Biochemist: What is the target, and where does the binder sit?

Structural biologist: It is a DsrE family protein from Bacteroidota, possibly just one domain. The site is a patch of loops and adjoining helices, facing the second and third helices of a 77-residue minibinder. All structures and outcomes here are computed, not measured.

Biochemist: The target sequence is: MKNIKLLLLFVLLATSTNLFAQKKQHKIVFQFTNANDTMQQKAFVKQLENLTEYWPKAKYEVVLYNQGIELLMITNTFYLERLTALKNKGVQFLICENTLKNRKLSKDIFVKELVAYIPAGIAEIVEKQEQGWSYIKGGF

The starting binder is: DAEIAQLRREADEIEAAKKQGTLSKKELRQAKRELRKKMQKKYHQVQAAYKAGSGDPEELEEQMQTLIDLLQFVRRI

Predicted complex (target, then binder):
């Protein structure tokens, strides 16, 4: 009777760890800085679509700074529908506020429902990697 | 600016057509995309004039902001 109870407890612990391991959630932070090149934009949007299809339940952050912020400008974007679909799949697009200050840009120029803001793009990327997120340079 | 006024009327027409149900989802997407391209083209023309110092800078800034607002409006339709 004692050995059966210990065996059942061990099986419960083992099955719990196996279930958790089988549902490992990937967490990916992308750096994107080169949206002034249309081929970089095209490649990066395709990368996001390929990964969100392959890992639909993963967490995705896109950190946009320097010229990368232009991907989400309502005045410039070529991919509004595709970026909206990616947002609806849970991709977070994060605009670097230091880039806005340096370029004297208003938040009004971005696709408002698609973006959020962070103080410093480089710092966000460092913090996410310290939290165990995988890093990818967006585009090629 | 007469071109910006026309772009605003076109946005209002798309919104009205959506409310009346006279456009399919695909037709609505296409109409919005075509209007967005026109507004973006006009925005870059105004921005180029502003950068070149051609015309009243305060008026050109207002036109750029109006086009930003129209682009956001069309996106929300």
């Amino acid at each position: 009777m004692k050995n059966i109870k210990l065996l059942l407890l061990f099986v419960l612990l083992a099955t719990s760890t196996n279930l958790f391991a089988q549902k490992k959630q990937h967490k990916i932070v992308f750096q994107f800085t080169n949206a002034n090149d249309t081929m970089q934009q095209k490649a990066f949007v395709k990368q996001l679509e390929n990964l969100t299809e392959y890992w639909p339940k993963a967490k995705y952050e896109v950190v946009l700074y320097n010229q990368g912020i232009e991907l989400l400008m309502i005045t410039n974007t070529f991919y509004l529908e595709r970026l909206t679909a990616l947002k609806n799949k849970g991709v977070q697009f994060l605009i670097c506020e230091n880039t806005l200050k340096n370029r004297k840009l208003s938040k009004d120029i971005f696709v408002k429902e698609l973006v959020a803001y962070i103080p410093a793009g480089i710092a966000e990327i460092v913090e996410k990697q310290e939290q165990g997120w995988s890093y990818i340079k967006g585009g090629f | 600016d007469a071109e910006i006024a026309q772009l605003r009327r076109e946005a209002d027409e798309i919104e009205a057509a959506k409310k009346q149900g006279t456009l399919s989802k695909k037709e609505l997407r296409q109409a919005k995309r075509e209007l967005r391209k026109k507004m973006q083209k006009k925005y870059h023309q105004v921005q180029a004039a502003y950068k070149a110092g051609s015309g009243d800078p305060e008026e050109l800034e207002e036109q750029m902001q109006t086009l930003i607002d129209l682009l956001q409006f069309v996106r929300r339709i």

Each trial mutates the baseline, the best binder so far. The first changes arginine 33 to asparagine, glutamine 72 to glutamate and arginine 75 to phenylalanine. The arginines form salt bridges with target Glu81 and Glu113 respectively, and Gln72 hydrogen-bonds to the backbone of target Asp108 and Phe110. Which way does predicted binding move?

Structural biologist: Sharply downward, with no reliable pose. Glutamate cannot donate glutamine's hydrogen bonds and may repel target Asp108, though the three mutations cannot be separated.

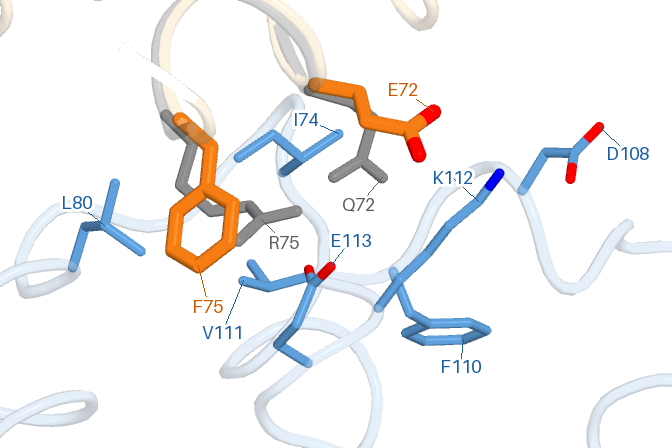
Arginine 75 to phenylalanine and glutamine 72 to glutamate, overlaid on the earlier pose near target Asp108 and Glu113, with old side chains gray, new ones orange and target residues blue. Each close-up shows one of several predicted models, with close polar atoms joined by dashes; the text goes by what most predictions agree on, which may be fewer bonds.

Biochemist: Next come leucine 71 to glycine and glutamine 72 to aspartate. Both original residues rest against target Ile74, and Leu71 also against Thr75. A predicted upgrade or downgrade?

Structural biologist: A large downgrade, without a dependable placement. Glycine removes a hydrophobic side chain and tends to loosen helices, while aspartate brings negative charge toward target Asp108. Either could matter.

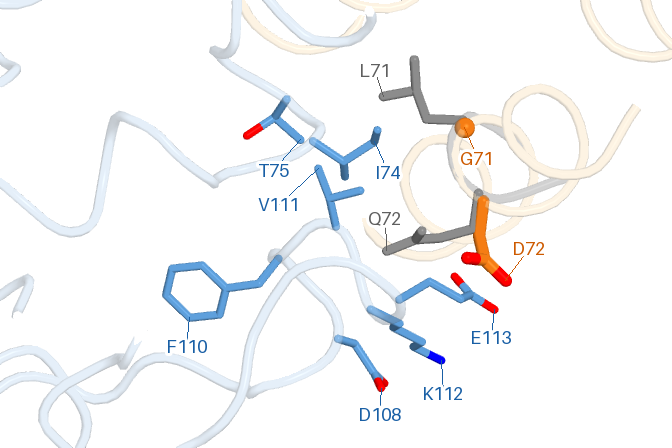
Glutamine 72 to aspartate and leucine 71 to glycine, overlaid on the earlier pose near target Ile74 and Thr75.

Biochemist: With isoleucine 68 to leucine and arginine 76 to glutamine, is less affinity expected? Ile68 lies against target Ile109, and Arg76 grazes target Glu113.

Structural biologist: Yes, much less, and the pose is uncertain. Both changes look mild, but isoleucine's particular branching or arginine's charge may suit this surface.

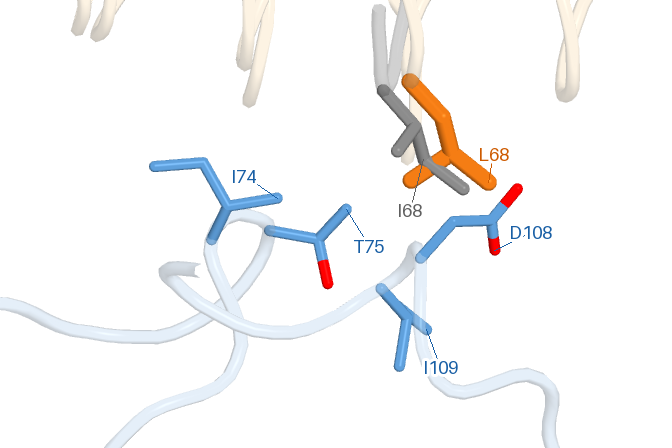
Isoleucine 68 to leucine, beside target Ile109.

Biochemist: Take glutamine 65 to glutamate, arginine 75 to glutamate and arginine 76 to glutamine. Gln65 brushes target Asp108, and both arginines reach target Glu113. Will the modelled binder engage more strongly?

Structural biologist: No, far less strongly, with no clear docking position. All three make the binder more negative opposite acidic residues, so repulsion is plausible.

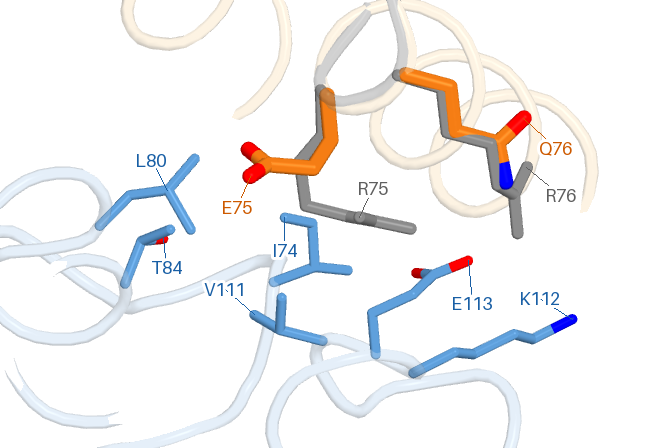
Arginine 75 to glutamate and arginine 76 to glutamine, overlaid on the earlier pose near target Glu113.

Biochemist: Tyr43 leans on target Thr75, while Gln65 and Arg76 sit at the margins. True or false: tyrosine 43 to tryptophan, glutamine 65 to glutamate and arginine 76 to glutamate would cost predicted binding.

Structural biologist: True, a great deal, and no convincing pose emerges. The larger ring may fit poorly, or the glutamates may repel target Asp108 and Glu113.

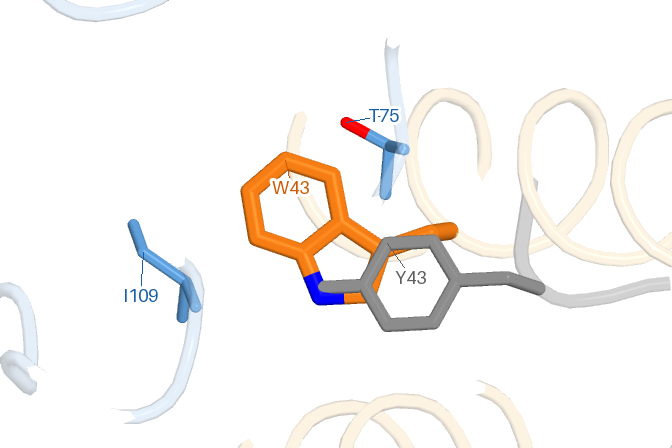
Tyrosine 43 to tryptophan, near target Thr75 and Ile109.

Biochemist: Arg29 only skims target Glu81. Is arginine 29 to serine predicted to be the better binder?

Structural biologist: Yes, and it becomes the baseline. Serine skims Glu81 too, so the contacts don't explain the gain. In this design, binder Arg33 only grazes Glu81, and binder Gln65 hydrogen-bonds to target Asp108.

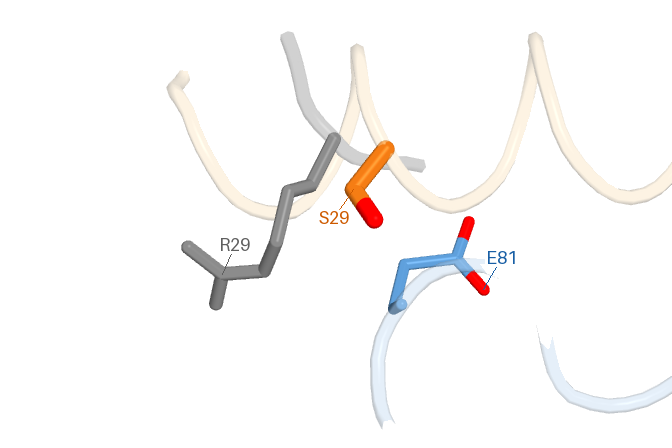
Arginine 29 to serine, beside target Glu81.

Biochemist: Now glutamine 40 to leucine and arginine 75 to leucine. Gln40 hydrogen-bonds to the backbone of target Ile74 and Thr77. Arg75 covers target Ile74, Leu80 and Val111 and pairs with Glu113. Where does computed binding go?

Structural biologist: Steeply down. Leu40 touches target Thr75 and Thr77 without hydrogen bonds, the new Leu75 keeps only target Leu80, and binder Leu71 leaves Thr75. Burying loop backbone without a polar partner may be costly, but neither mutation is isolated.

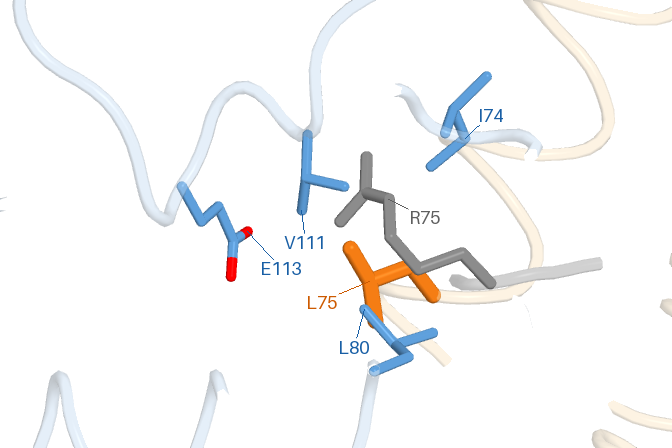
Arginine 75 to leucine, near target Ile74, Leu80, Val111 and Glu113.

Biochemist: What about arginine 33 to glutamate with histidine 44 to tyrosine? Arg33 is just within reach of target Glu81, and His44 hydrogen-bonds to the backbone of target Thr75. Upgrade or downgrade in the prediction?

Structural biologist: A severe downgrade, leaving the placement uncertain. Glutamate would face a like charge, and tyrosine is probably too long to reproduce histidine's bond.

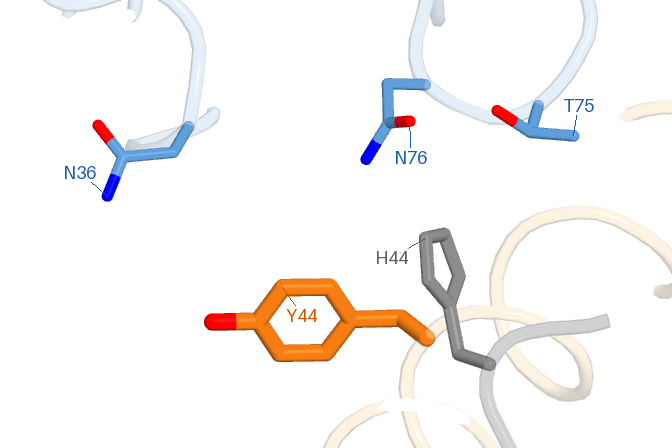
Histidine 44 to tyrosine, near target Thr75 and Asn76.

Biochemist: Gln65 bonds to target Asp108, and Ile68 touches both that residue and Ile109. Do glutamine 65 to lysine and isoleucine 68 to tyrosine leave less predicted affinity?

Structural biologist: Yes, far less, with no trustworthy pose. Lysine could in principle pair with the aspartate, so I suspect crowding by tyrosine, though that is unproven.

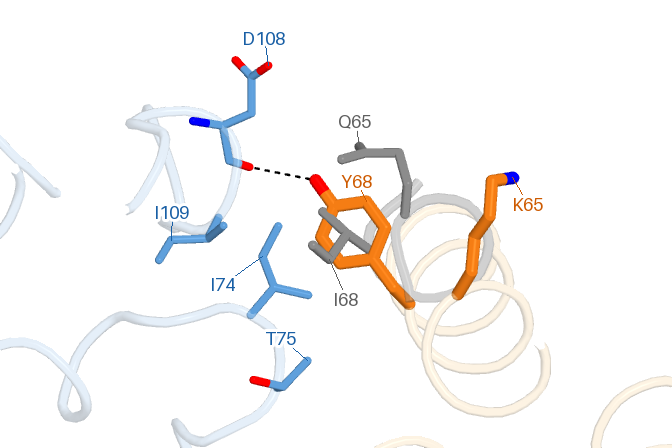
Isoleucine 68 to tyrosine and glutamine 65 to lysine, near target Asp108 and Ile109.

Biochemist: Consider arginine 36 to glutamine, tyrosine 43 to phenylalanine and glutamine 65 to asparagine. Arg36 lies on target Leu80 and pairs with Glu81, Tyr43 meets target Thr75, and Gln65 bonds to target Asp108. Is stronger engagement expected?

Structural biologist: No, much weaker. Phe43 retains its contact, but Gln36 trades the salt bridge for a backbone bond to target Thr77, and the shorter Asn65 loses steady contact. Those two polar losses are the likely cause.

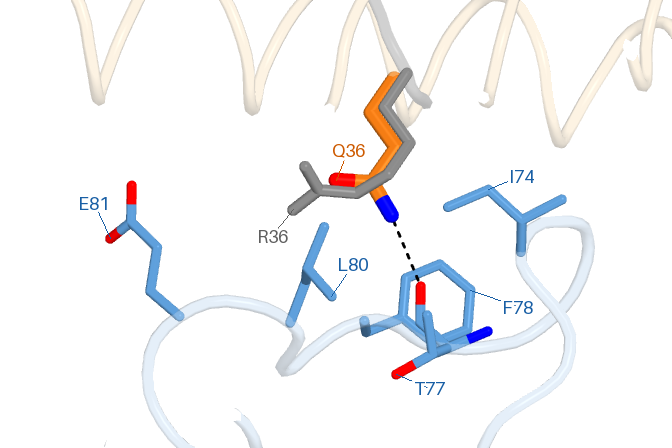
Arginine 36 to glutamine, near target Thr77, Leu80 and Glu81.

Biochemist: Arg33 brushes target Glu81, and Gln72 bonds to the target's backbone. True or false: arginine 33 to lysine with glutamine 72 to arginine loses modelled binding.

Structural biologist: True, heavily. Lys33 still brushes Glu81. Arg72 forms a salt bridge with target Asp108, but loses the backbone bonds and approaches positive target Lys112. Binder Ile68 also comes off target Ile109, so the new bridge probably costs more than it brings.

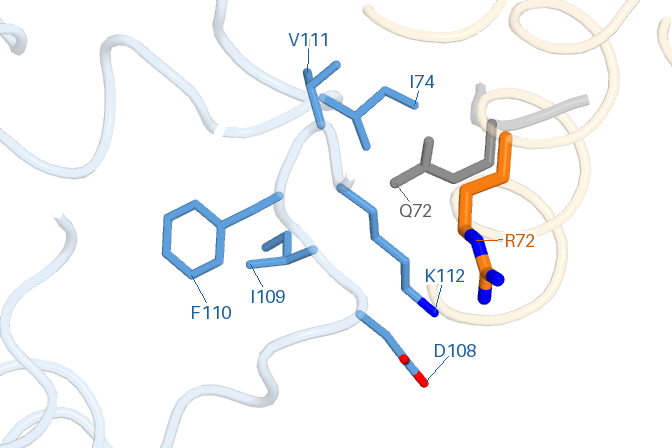
Glutamine 72 to arginine, near target Asp108, Phe110 and Lys112.

Biochemist: Neither Glu62 nor the terminal Ile77 steadily touches the target. Do glutamate 62 to arginine and isoleucine 77 to glutamine give a better predicted binder?

Structural biologist: Yes, and both carry forward. Neither new residue makes steady contact, so the interface offers no direct explanation. A more positive binder might suit this acidic site.

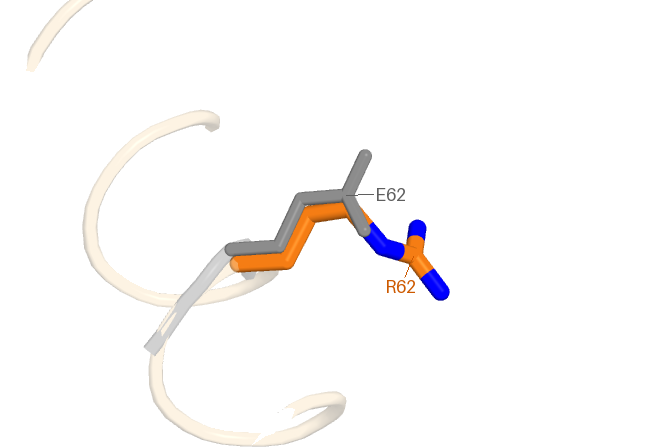
Glutamate 62 to arginine, with no target residue close enough to draw.

Biochemist: Next are serine 29 to glutamate and arginine 36 to histidine. Ser29 skims target Glu81, and Arg36 forms a salt bridge with it. Which direction does predicted binding take?

Structural biologist: Far downward. His36 shifts to target Ile74, touching it and bonding to its backbone, while Glu29 sits near Glu81. That target acid loses a partner and gains a like charge, probably a double penalty.

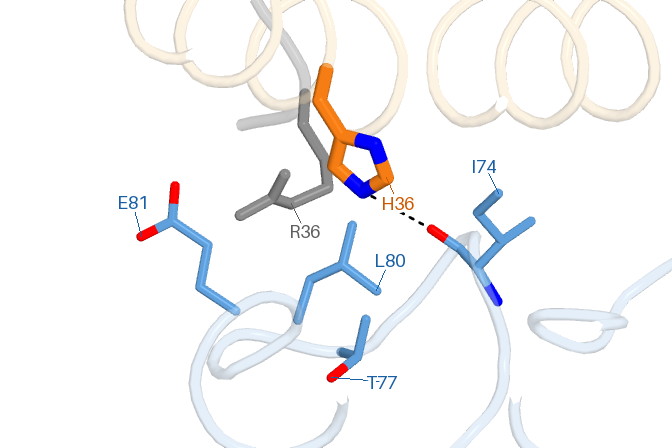
Arginine 36 to histidine, near target Ile74, Leu80 and Glu81.

Biochemist: And glutamine 72 to leucine alone? Gln72 contacts target Ile74 and bonds to the backbone of Asp108 and Phe110. A computed upgrade or downgrade?

Structural biologist: A major downgrade, with no settled pose. Leucine cannot make those hydrogen bonds, and in this baseline apparently nothing compensates.

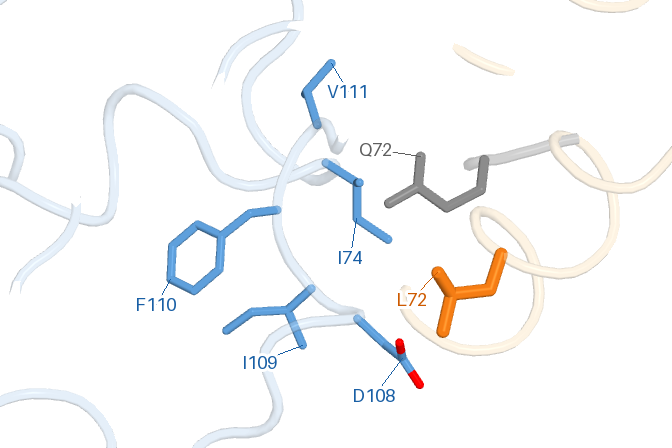
Glutamine 72 to leucine, near target Ile74, Asp108 and Phe110.

Biochemist: Now tyrosine 43 to glutamine, glutamine 72 to tyrosine and arginine 75 to valine. The originals contact target Thr75, the backbone around Phe110, and Glu113 respectively. Is less affinity predicted?

Structural biologist: Yes, much less, and the model finds no reliable arrangement. Ring packing, backbone bonds and a salt bridge are disturbed together, so I cannot single one out.

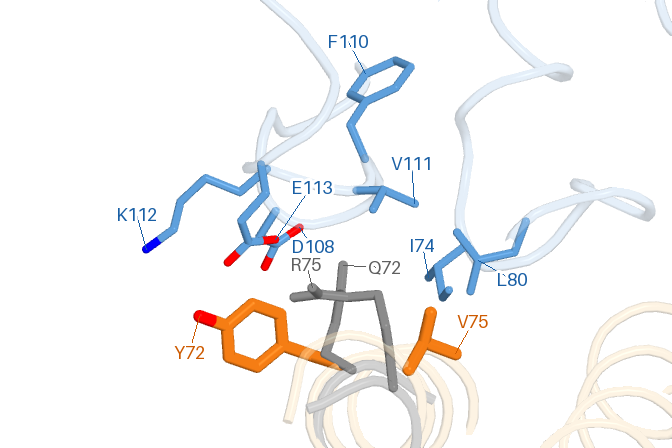
Glutamine 72 to tyrosine and arginine 75 to valine, overlaid on the earlier pose near target Ile74, Val111 and Glu113.

Biochemist: Tyr43 and Leu71 both press on target Thr75, and Leu71 on Ile74 too. Should tyrosine 43 to leucine with leucine 71 to alanine engage more strongly?

Structural biologist: No, the prediction is far weaker, and the binder sits differently. Leu43 meets target Thr77, and Ala71 has no lasting contact. The larger side chains probably hold that loop in position.

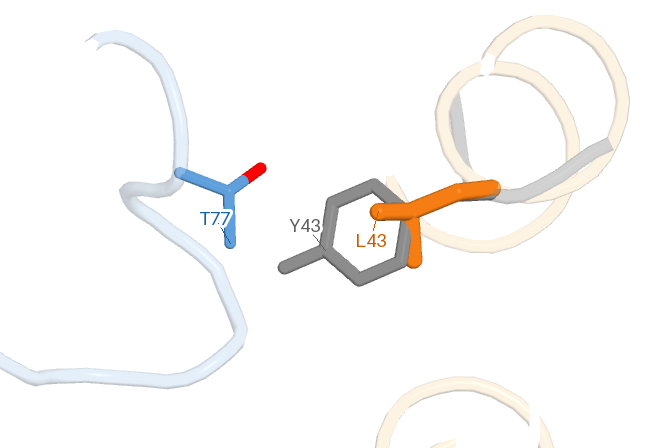
Tyrosine 43 to leucine near target Thr77, with the old binder overlaid on the new pose.

Biochemist: Take serine 29 to isoleucine, glutamine 72 to leucine and arginine 75 to alanine. Ser29 grazes target Glu81, Gln72 bonds to target backbone, and Arg75 spans target Ile74, Leu80, Val111 and Glu113. True or false: predicted binding is lost.

Structural biologist: False; it gains, and this becomes the baseline. Ile29 rests against target Glu81, and Leu72 against Ile74 and Val111, which Ala75 only brushes. Binder Asp69 also no longer lies close to target Asp108. Since Leu72 alone fares badly, its companions matter. Perhaps alanine frees room for leucine on the hydrophobic patch, but Ile29 may contribute too.

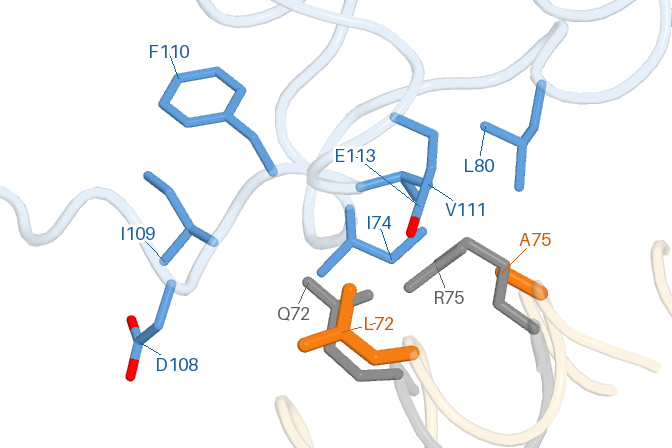
Glutamine 72 to leucine and arginine 75 to alanine, near target Ile74, Leu80 and Val111.

Biochemist: With Leu72 lying on target Ile74 and Val111, is leucine 72 to arginine predicted to bind better?

Structural biologist: No, far worse. Arg72 gains a salt bridge to target Asp108 and backbone bonds to Asp108 and Phe110, and binder Arg33 pairs with target Glu81. However, binder Ile68 loses target Ile109, Arg72 nears target Lys112, and binder Asp69 approaches Asp108. Lost hydrophobic packing and repulsion seem to outweigh the polar gains.

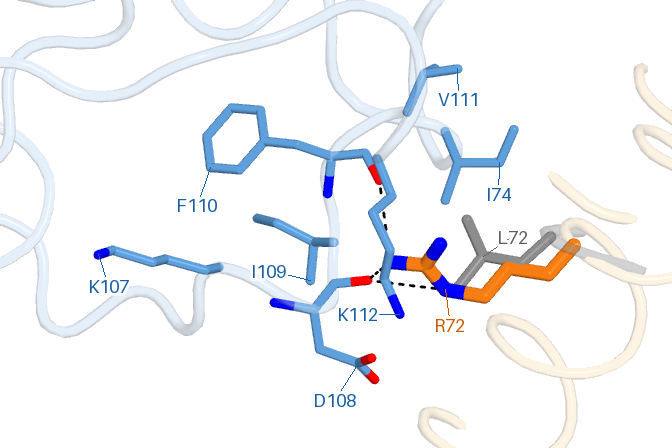
Leucine 72 to arginine, near target Asp108, Phe110 and Lys112.

Biochemist: His44 hydrogen-bonds to the backbone of target Thr75. Which way does histidine 44 to phenylalanine move computed binding?

Structural biologist: Downward, though less drastically. Phe44 merely grazes target Thr75 and Asn76. Its ring cannot hydrogen-bond, which likely explains the loss, despite binder Arg33 gaining a salt bridge with target Glu81.

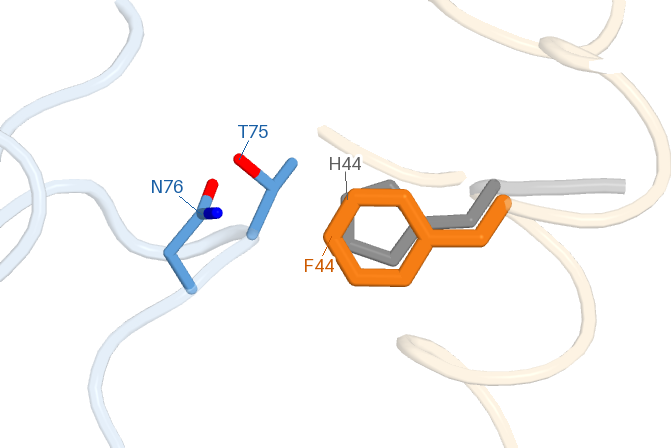
Histidine 44 to phenylalanine, near target Thr75 and Asn76.

Biochemist: Which design comes out best overall?

Structural biologist: The one carrying Ile29, Arg62, Leu72, Ala75 and Gln77. It is predicted to bind far better than the start, with a confidently modelled interface.

Its sequence is: DAEIAQLRREADEIEAAKKQGTLSKKELIQAKRELRKKMQKKYHQVQAAYKAGSGDPEELERQMQTLIDLLLFVARQ

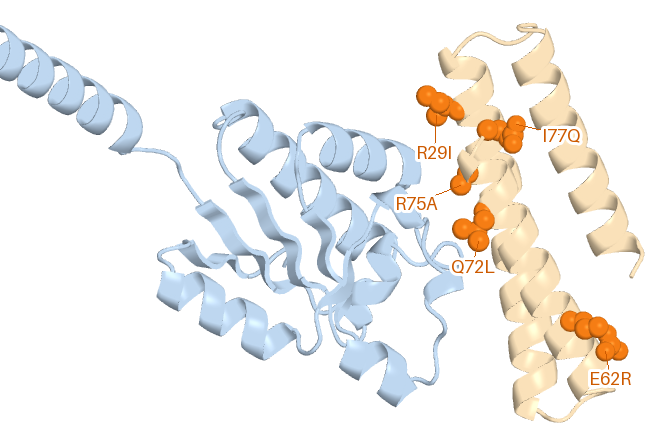
The final complex, with the target pale blue, the binder pale orange and side chains differing from the start as orange spheres.

Biochemist: So what does this target want from a binder?

Structural biologist: The predictions favor polar partners for its loop backbone, with hydrophobic packing alongside. On the binder's second helix, Gln40 and His44 supply the backbone bonds, Tyr43 covers target Thr75, and Arg36 pairs with target Glu81, against which Ile29 and Arg33 also rest. On the third, Gln65 bonds to target Asp108, while Ile68, Leu71 and Leu72 cover target Ile109, Ile74 and Val111. Leu72 is favored only in company with Ala75 and Ile29.

The predictions discourage added acids near target Glu81, Asp108 or Glu113, arginine at binder position 72, small residues at 71, and large aromatic replacements at 44 or 68. Most of that evidence comes from combined mutations. The clearest individual preferences are histidine over phenylalanine at 44 and, in the final design, leucine over arginine at 72.